A tyrosine on one of the target's helices lay amid the binding site, where both long helices of the starting binder converged on its ring. The target was a DUF6017 domain-containing protein from Eubacteriales, possibly a single domain of it, and the binder was a 75-residue minibinder. All structures and outcomes described here were predicted by computation, and none has been checked by experiment.

Target sequence: MNDTESLPFTSFRGSQKRESKRNDAERRSQYRELIMENISYDVLLLDLPYDKEIVEEILELIVDTVCTTKETVRISGDDKPAEVVRSRFLKLDSEHIRFVVSCMKENTTKIKNIRQYLLATLYNASLTMTSYYAALVQHDMAEGRI

Starting binder: NLVEQFKEKLSQFPSPDNLREGMSLYIKFNSEILKKVQEAQEKGGDDKEEKVDEILKEYDKILEIFIEYNKQFQQ

Structure prediction before any mutation:
Amino acid sequence: MNDTESLPFTSFRGSQKRESKRNDAERRSQYRELIMENISYDVLLLDLPYDKEIVEEILELIVDTVCTTKETVRISGDDKPAEVVRSRFLKLDSEHIRFVVSCMKENTTKIKNIRQYLLATLYNASLTMTSYYAALVQHDMAEGRI
Amino acid sequence: NLVEQFKEKLSQFPSPDNLREGMSLYIKFNSEILKKVQEAQEKGGDDKEEKVDEILKEYDKILEIFIEYNKQFQQ
């Protein structure tokens, strides 16, 4: 497996390290652009002008997590497979981010060292909101509101 | 115990007409989890990460309760 992934002309160990670092930085930049698009980052900054630092912190955490080279990501005390977390974080959209910001804004104190909380909240955001909106839509349909 | 408090307070909203109140309550308890995590981080100590993990297990249980609450209004 590993031998078939090597490029024939650039397999020197020193060259592989430099190319790997460039590829990692390039990969991170590509993921950052994709995630910014998925969550409508520029729109979030305009709509949430008093929460720009929180939104930026959330973006960087998502990008860091998606780009991890580790096999697992620790969330809520459990080591989740990195591929599962990456897949879930790449599906985050602006409504998920607004929900996370809402959870943080109920607390008005200075926010520090909350990385583990943010990871758990981001990981669960899709499940939370899908559950809530599924129930809400079904109820509104029964009432004839939509 | 945040889990038991959430369950008790959520029972005050037993109707699908209360779905928005249920979500608001979930957000408030989510904020209580954040507060507990911040307090554990500020105290520090050798067991800081284990304390945070325990708090986040409460968080997982609160999520489970909220999901089941929403499901009871789906058919």
């Amino acid at each position: 497996m590993n031998d078939t992934e090597s490029l024939p002309f650039t397999s020197f160990r020193g060259s592989q390290k430099r190319e790997s670092k460039r590829n990692d930085a390039e990969r991170r930049s590509q993921y950052r652009e994709l995630i910014m698009e998925n969550i409508s980052y520029d729109v979030l900054l305009l709509d949430l002008p008093y929460d720009k630092e929180i939104v930026e912190e959330i973006l960087e955490l998502i990008v860091d997590t998606v780009c991890t080279t580790k096999e697992t990501v620790r969330i809520s005390g459990d080591d989740k497979p990195a591929e599962v977390v990456r897949s879930r974080f790449l599906k985050l959209d602006s409504e998920h981010i607004r929900f996370v910001v809402s959870c943080m804004k109920e607390n008005t104190t200075k926010i520090k060292n909350i990385r583990q909380y943010l990871l758990a909240t981001l990981y669960n955001a899709s499940l939370t909101m899908t559950s809530y909106y599924a129930a809400l839509v079904q109820h509104d349909m029964a009432e004839g509101r939509i | 115990n945040l889990v038991e408090q959430f369950k008790e307070k959520l029972s005050q909203f037993p109707s699908p007409d209360n779905l928005r109140e249920g979500m608001s309550l979930y957000i408030k308890f989510n904020s209580e989890i954040l507060k507990k995590v911040q307090e554990a981080q500020e105290k520090g100590g050798d067991d800081k990460e284990e304390k945070v993990d325990e708090i986040l297990k409460e968080y997982d249980k609160i999520l489970e309760i909220f999901i089941e609450y929403n499901k009871q209004f789906q058919q």

The tyrosine was Tyr117. The binder's second helix ran past it and along target Phe99, Cys103 and Met104, while its third helix stretched from the strand bearing target Arg74 to the helix bearing Thr128 and Tyr132. Each candidate carried one mutation in the binder and was compared with the parent, the best design up to that point.

F66K was strongly disfavored by the calculation. Phe66, in the third helix, had rested against target Thr128 and Tyr132, whereas lysine kept only Thr128. Binder Pro16 and Asp17 also lost hold of target His139. A flexible, charged chain was probably a poor substitute for a flat ring beside the tyrosine.

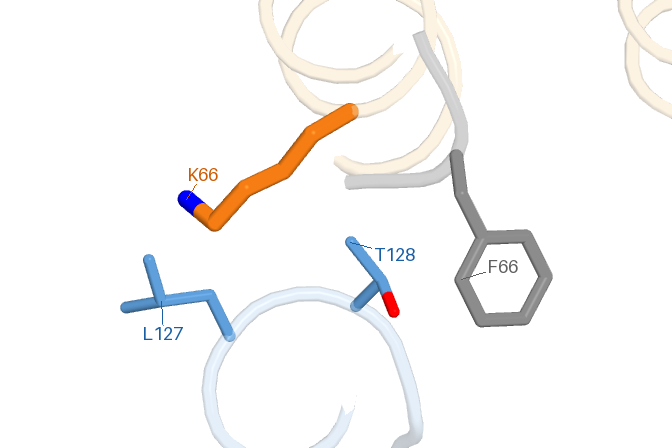
F66K near target Leu127 and Thr128, with the parent laid onto the candidate's pose, the old side chain in gray, the new one in orange and target residues in blue. Dashes in these pictures mark polar contacts in a single prediction; the text goes by what most predictions agree on, which may be fewer bonds.

The calculation also strongly disfavored L34E. Leu34, in the second helix, had nestled among target Met104, Ile114 and Tyr117. The candidate could not be placed reliably on the target, so its contacts were unknown, but burying a carboxylate among such nonpolar neighbors would be expected to carry a heavy cost.

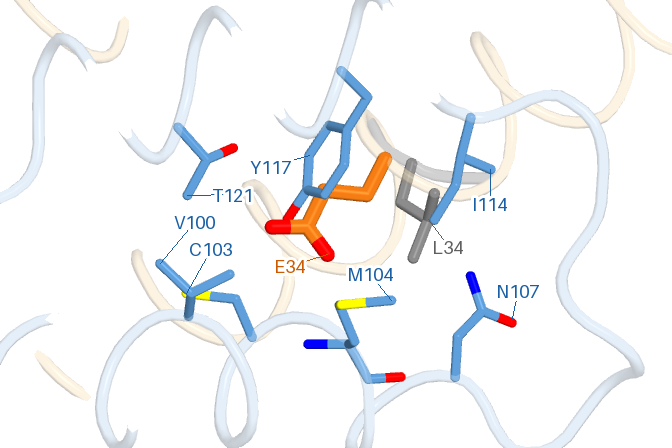
L34E laid onto the parent's pose, with target Met104, Ile114 and Tyr117 among the residues drawn.

D53Q was disfavored. Asp53, in the third helix, had formed a salt bridge with target Arg74. Glutamine still touched the arginine and made hydrogen bonds to target Gln116 and the backbone of Gly77, but these neutral interactions apparently did not repay the loss of the charge pair.

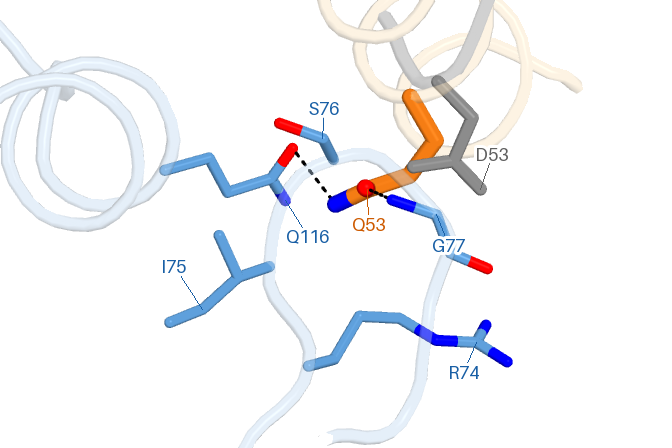
D53Q with target Arg74, Gly77 and Gln116.

Q38L, in the second helix, was likewise disfavored. Gln38 had hydrogen-bonded to the backbone of target Lys110 while leaning on Ile114. Leucine retained Ile114 and reached Asn107, but its hydrocarbon side chain could not supply the hydrogen bond, which may explain the result.

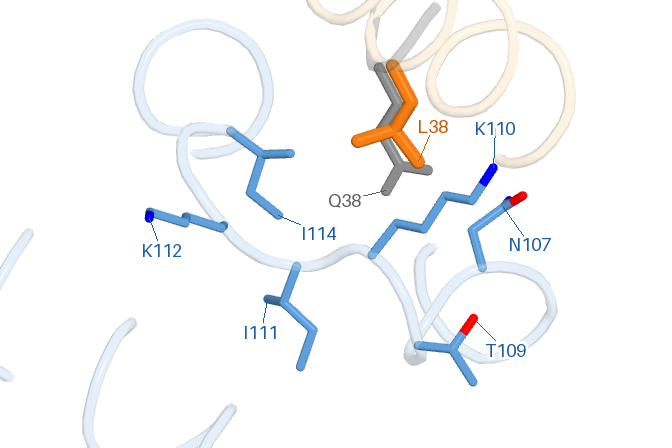
Q38L with target Asn107, Lys110 and Ile114.

V52I was favored by the calculation, and this candidate became the parent. Both valine and isoleucine lay against target Gln116 from the third helix, so the extra carbon may simply have filled the space better. Nearby, binder Glu49 gained a hydrogen bond to Gln116, and farther away binder Ser31 gained one to the backbone of target Cys103. Small adjustments across the interface could therefore have contributed.

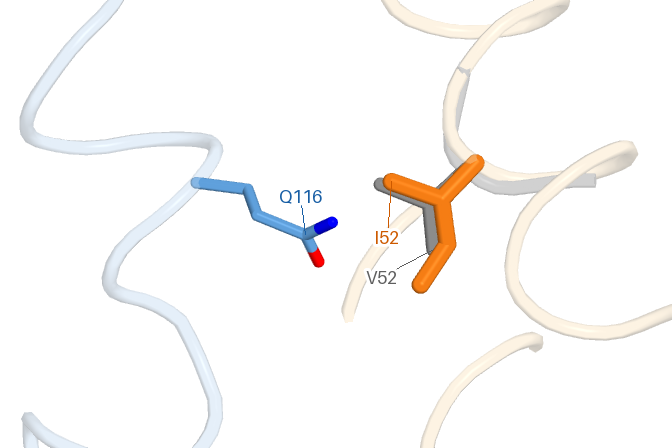
V52I beside target Gln116.

N70F was strongly disfavored. Asn70, late in the third helix, had touched and hydrogen-bonded to target Ser131. Phenylalanine met Tyr132 instead, and binder Gln74 came away from target Ala134 and Ala135. The ring seemed to sacrifice a well-matched polar contact and to disturb the end of the binder as well.

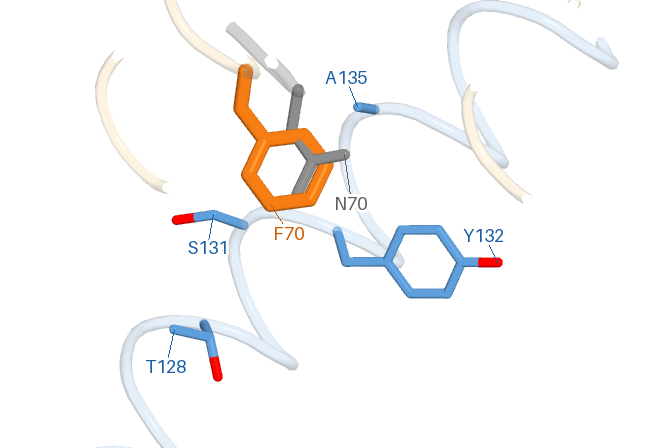
N70F with target Thr128, Ser131, Tyr132 and Ala135.

The calculation strongly disfavored Y26H. From the second helix, Tyr26 had spanned target Phe99 and Thr128, but histidine reached only Phe99. The hydrogen bonds from binder Asp17 to target His139 and from binder Glu49 to target Gln116 also disappeared. The smaller, more polar ring was presumably less able to cover this stretch of surface.

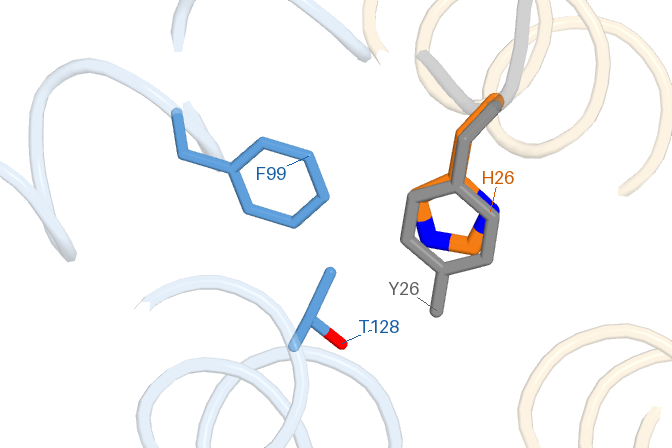
Y26H with target Phe99 and Thr128.

I67V made no appreciable difference, and the parent was kept. Ile67, in the third helix, had contacted target Leu127; valine did the same and also touched Ser131. Either branched, nonpolar side chain appeared adequate.

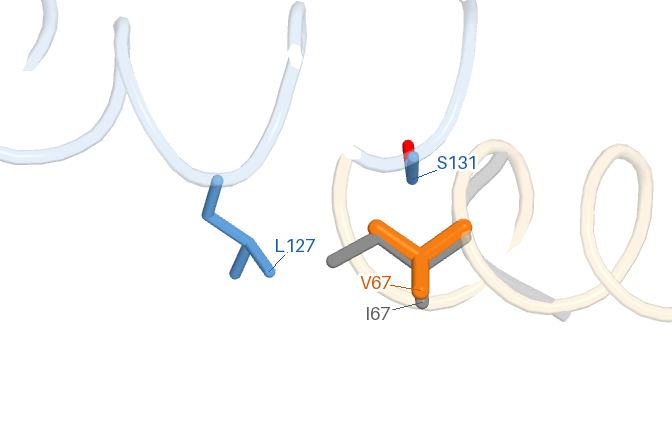
I67V with target Leu127 and Ser131.

Q74Y was disfavored by the calculation. Binder Gln74, in the tail beyond the third helix, had touched target Ala134 and Ala135 and hydrogen-bonded to the backbone of Ser131. Tyrosine kept the alanines and added Gln138 but gave up that bond, and binder Ile67 parted from target Leu127. Broader contact apparently did not compensate.

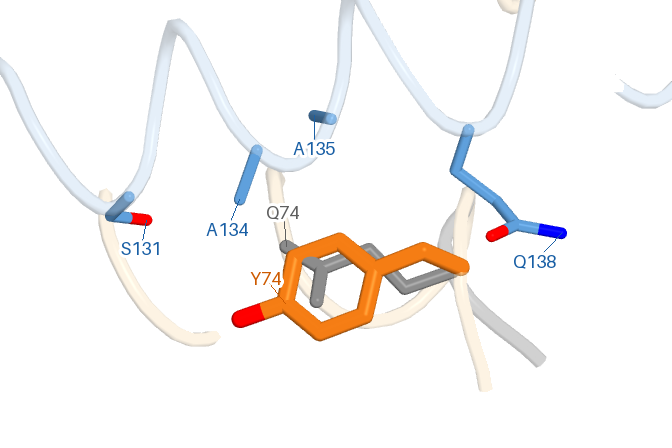
Q74Y with target Ser131, Ala134, Ala135 and Gln138.

The calculation favored L34I, which joined V52I in the new parent. Isoleucine had the same target neighbors as leucine did in the preceding parent: Met104, Asn107, Ile114 and Tyr117. Around it, binder Val37 came into contact with Ile114, and binder Asn30 and Leu56 settled against Tyr117, although binder Gln41 lost its hydrogen bond to the backbone of target Asn113. Moving the branch point probably allowed a closer fit while preserving the nonpolar character that glutamate had removed.

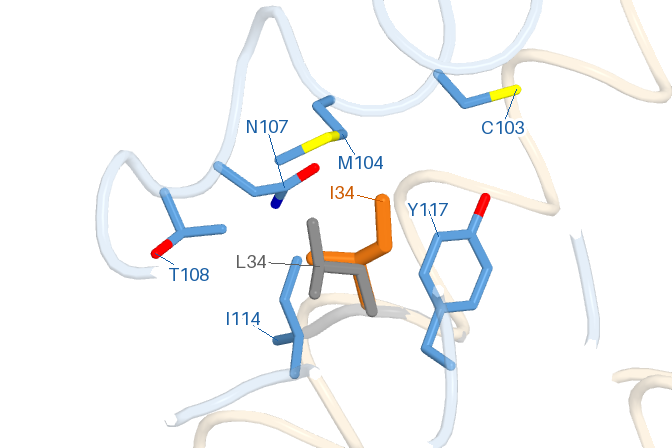
L34I with target Met104, Asn107, Ile114 and Tyr117.

F66I was strongly disfavored. Isoleucine lost the contacts of Phe66 with target Thr128 and Tyr132 and merely grazed Ser131. Taken with the lysine result, this suggested that hydrophobicity alone was insufficient and that the reach and flat face of the ring mattered, since neither replacement engaged Tyr132.

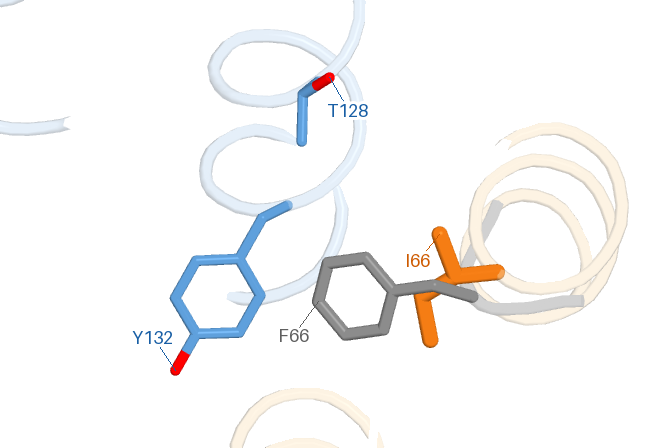
F66I with target Thr128 and Tyr132.

Y26H, now introduced into the parent carrying Ile34, was disfavored, though less severely than before. Histidine made only glancing contact with target Phe99 and Thr128, both of which tyrosine had covered, and a salt bridge between binder Lys57 and target Asp78 was lost. The agreement between the two backgrounds supported a preference for the larger ring.

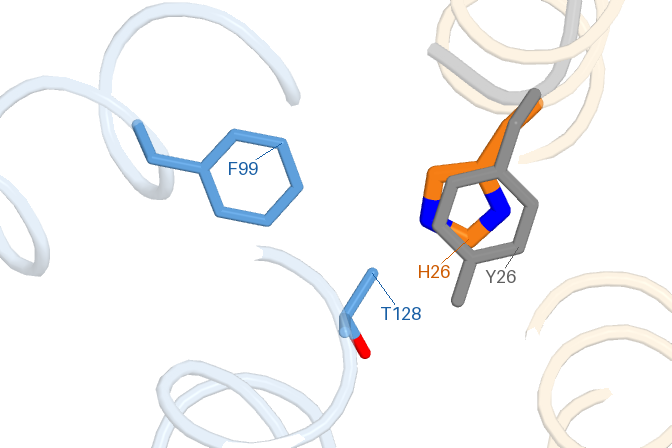
Y26H in the Ile34 background, with target Phe99 and Thr128.

L63I was neither favored nor disfavored. In the middle of the third helix, isoleucine took over leucine's contacts with target Asn124 and Thr128. Binder Tyr26 shifted from target Phe99 and Thr128 to Cys103, while binder Met23 reached Phe99, perhaps offsetting the loss. The mutation was not retained.

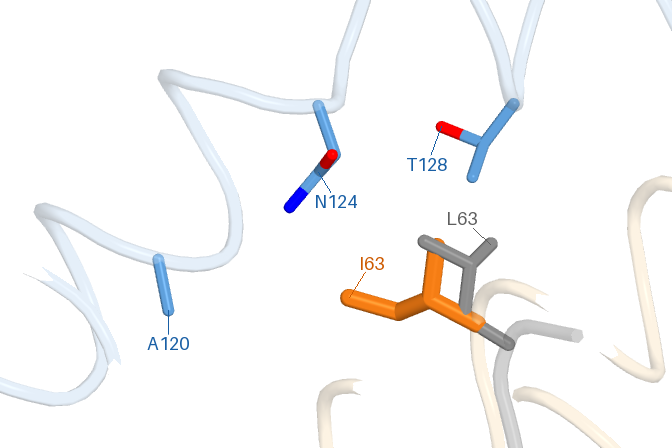
L63I with target Ala120, Asn124 and Thr128.

L63N also left the outcome essentially unchanged, and Leu63 stayed. Asparagine kept target Thr128 but not Asn124, and binder Phe66 lost its own contact with Thr128. Because the target neighbors of position 63 were themselves polar, a small amide may have been as acceptable as a hydrocarbon, in contrast to the acid at position 34.

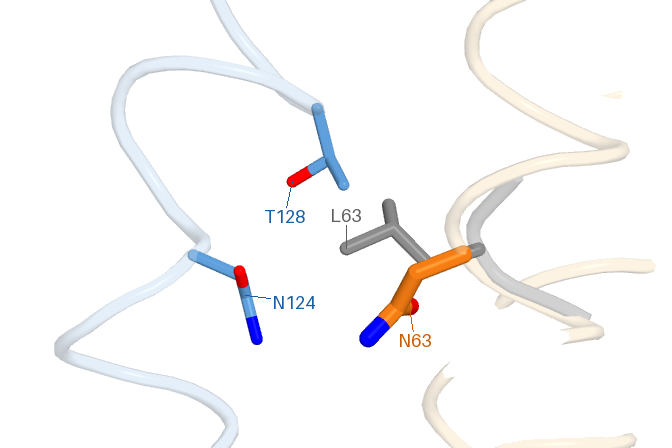
L63N with target Asn124 and Thr128.

The calculation was indifferent to E49R, which was set aside. Glu49, early in the third helix, had hydrogen-bonded to target Gln116, whereas arginine lay against target Arg74, bringing like charges together. The contacts did not explain why this went unpenalized, although solvent can screen charges at the edge of an interface.

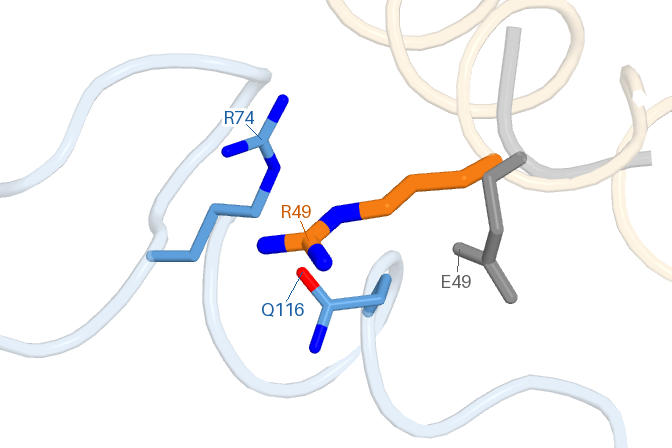
E49R with target Arg74 and Gln116.

L19I was effectively neutral. Leu19, near the start of the second helix, had touched target Ala135 and Leu136, and isoleucine added Tyr132 and His139. A longer roster of neighbors did not translate into a predicted advantage, so the parent stood.

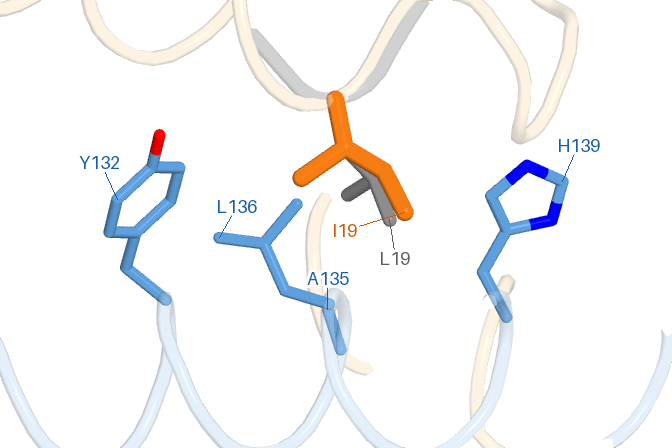
L19I with target Tyr132, Ala135, Leu136 and His139.

Nor did L19M shift the outcome. Methionine preserved the contacts with target Ala135 and Leu136 and extended to His139, while binder Gln74 lost its hydrogen bond to the backbone of target Ser131. This patch seemed to accept nonpolar side chains of several shapes, and leucine remained.

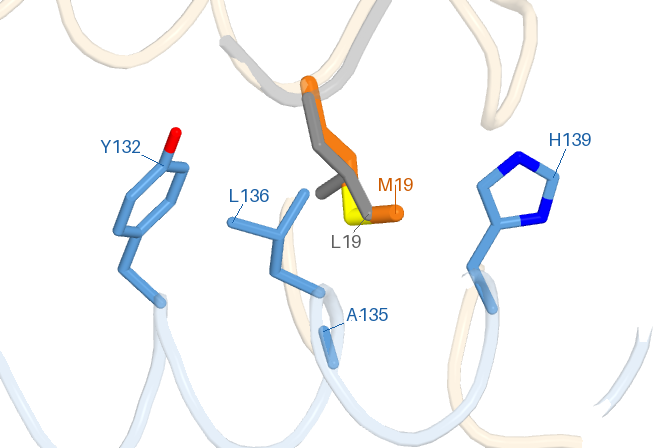
L19M with target Tyr132, Ala135, Leu136 and His139.

P16K drew no preference from the calculation and was not carried forward. Pro16, in the loop before the second helix, had rested on target His139, and lysine did so too. Neither the rigidity of proline nor its lack of charge appeared necessary there.

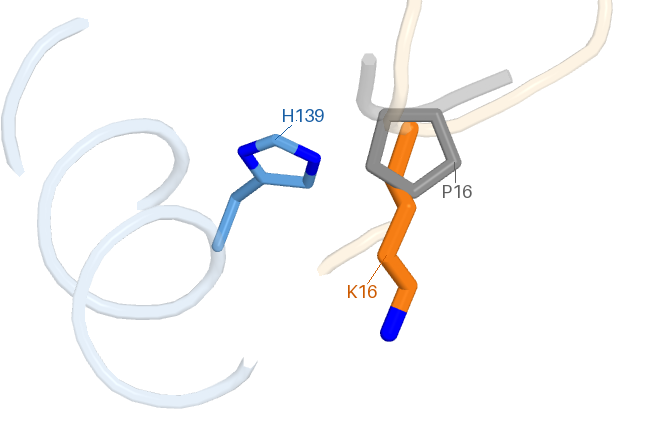
P16K beside target His139.

P16S was similarly neutral, leaving the parent in place. Serine maintained the contact with target His139 and added a hydrogen bond to it. In a peripheral loop, such a bond may do little more than replace one made with water.

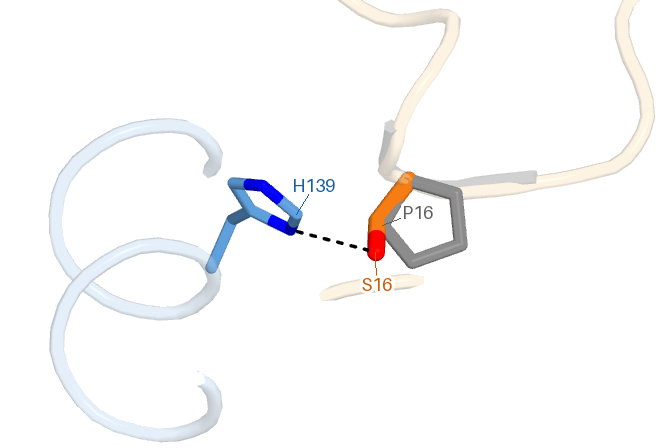
P16S beside target His139.

The best design overall thus carried L34I + V52I. It was strongly favored over the starting binder, and its interface was predicted with confidence.

Final binder: NLVEQFKEKLSQFPSPDNLREGMSLYIKFNSEIIKKVQEAQEKGGDDKEEKIDEILKEYDKILEIFIEYNKQFQQ

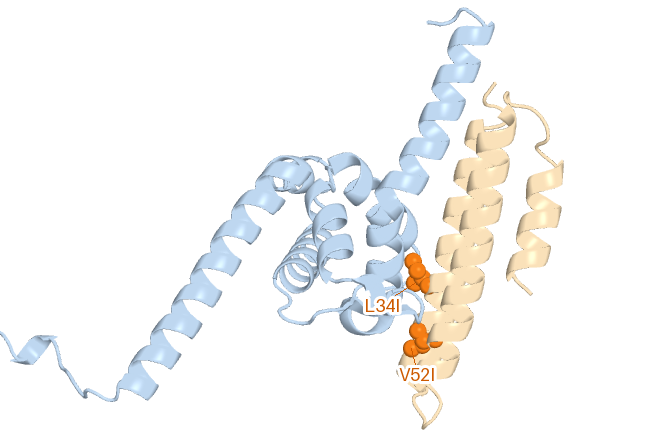
The final complex, with the target in pale blue, the binder in pale orange and the side chains at the mutated positions 34 and 52 as orange spheres.

Against this target, the predictions favored a closely fitted nonpolar center. Binder position 34 did best with isoleucine among target Met104, Ile114 and Tyr117, and position 52 preferred isoleucine to valine against target Gln116. Large aromatic rings were favored at binder Tyr26, across target Phe99 and Thr128, and at binder Phe66, across target Thr128 and Tyr132. Around these, the calculation preferred specific polar partners: binder Asp53 for the charge of target Arg74, binder Asn70 and Gln74 for target Ser131, and, in the starting design, binder Gln38 for the backbone of target Lys110. Binder positions 16, 19, 49, 63 and 67 tolerated the substitutions tried but gained nothing from them. The changes to avoid, by these predictions, were an acid at position 34, smaller or nonaromatic replacements for the two rings, removal of the charge at position 53, and hydrophobic bulk in place of the hydrogen-bonding amides at positions 38, 70 and 74.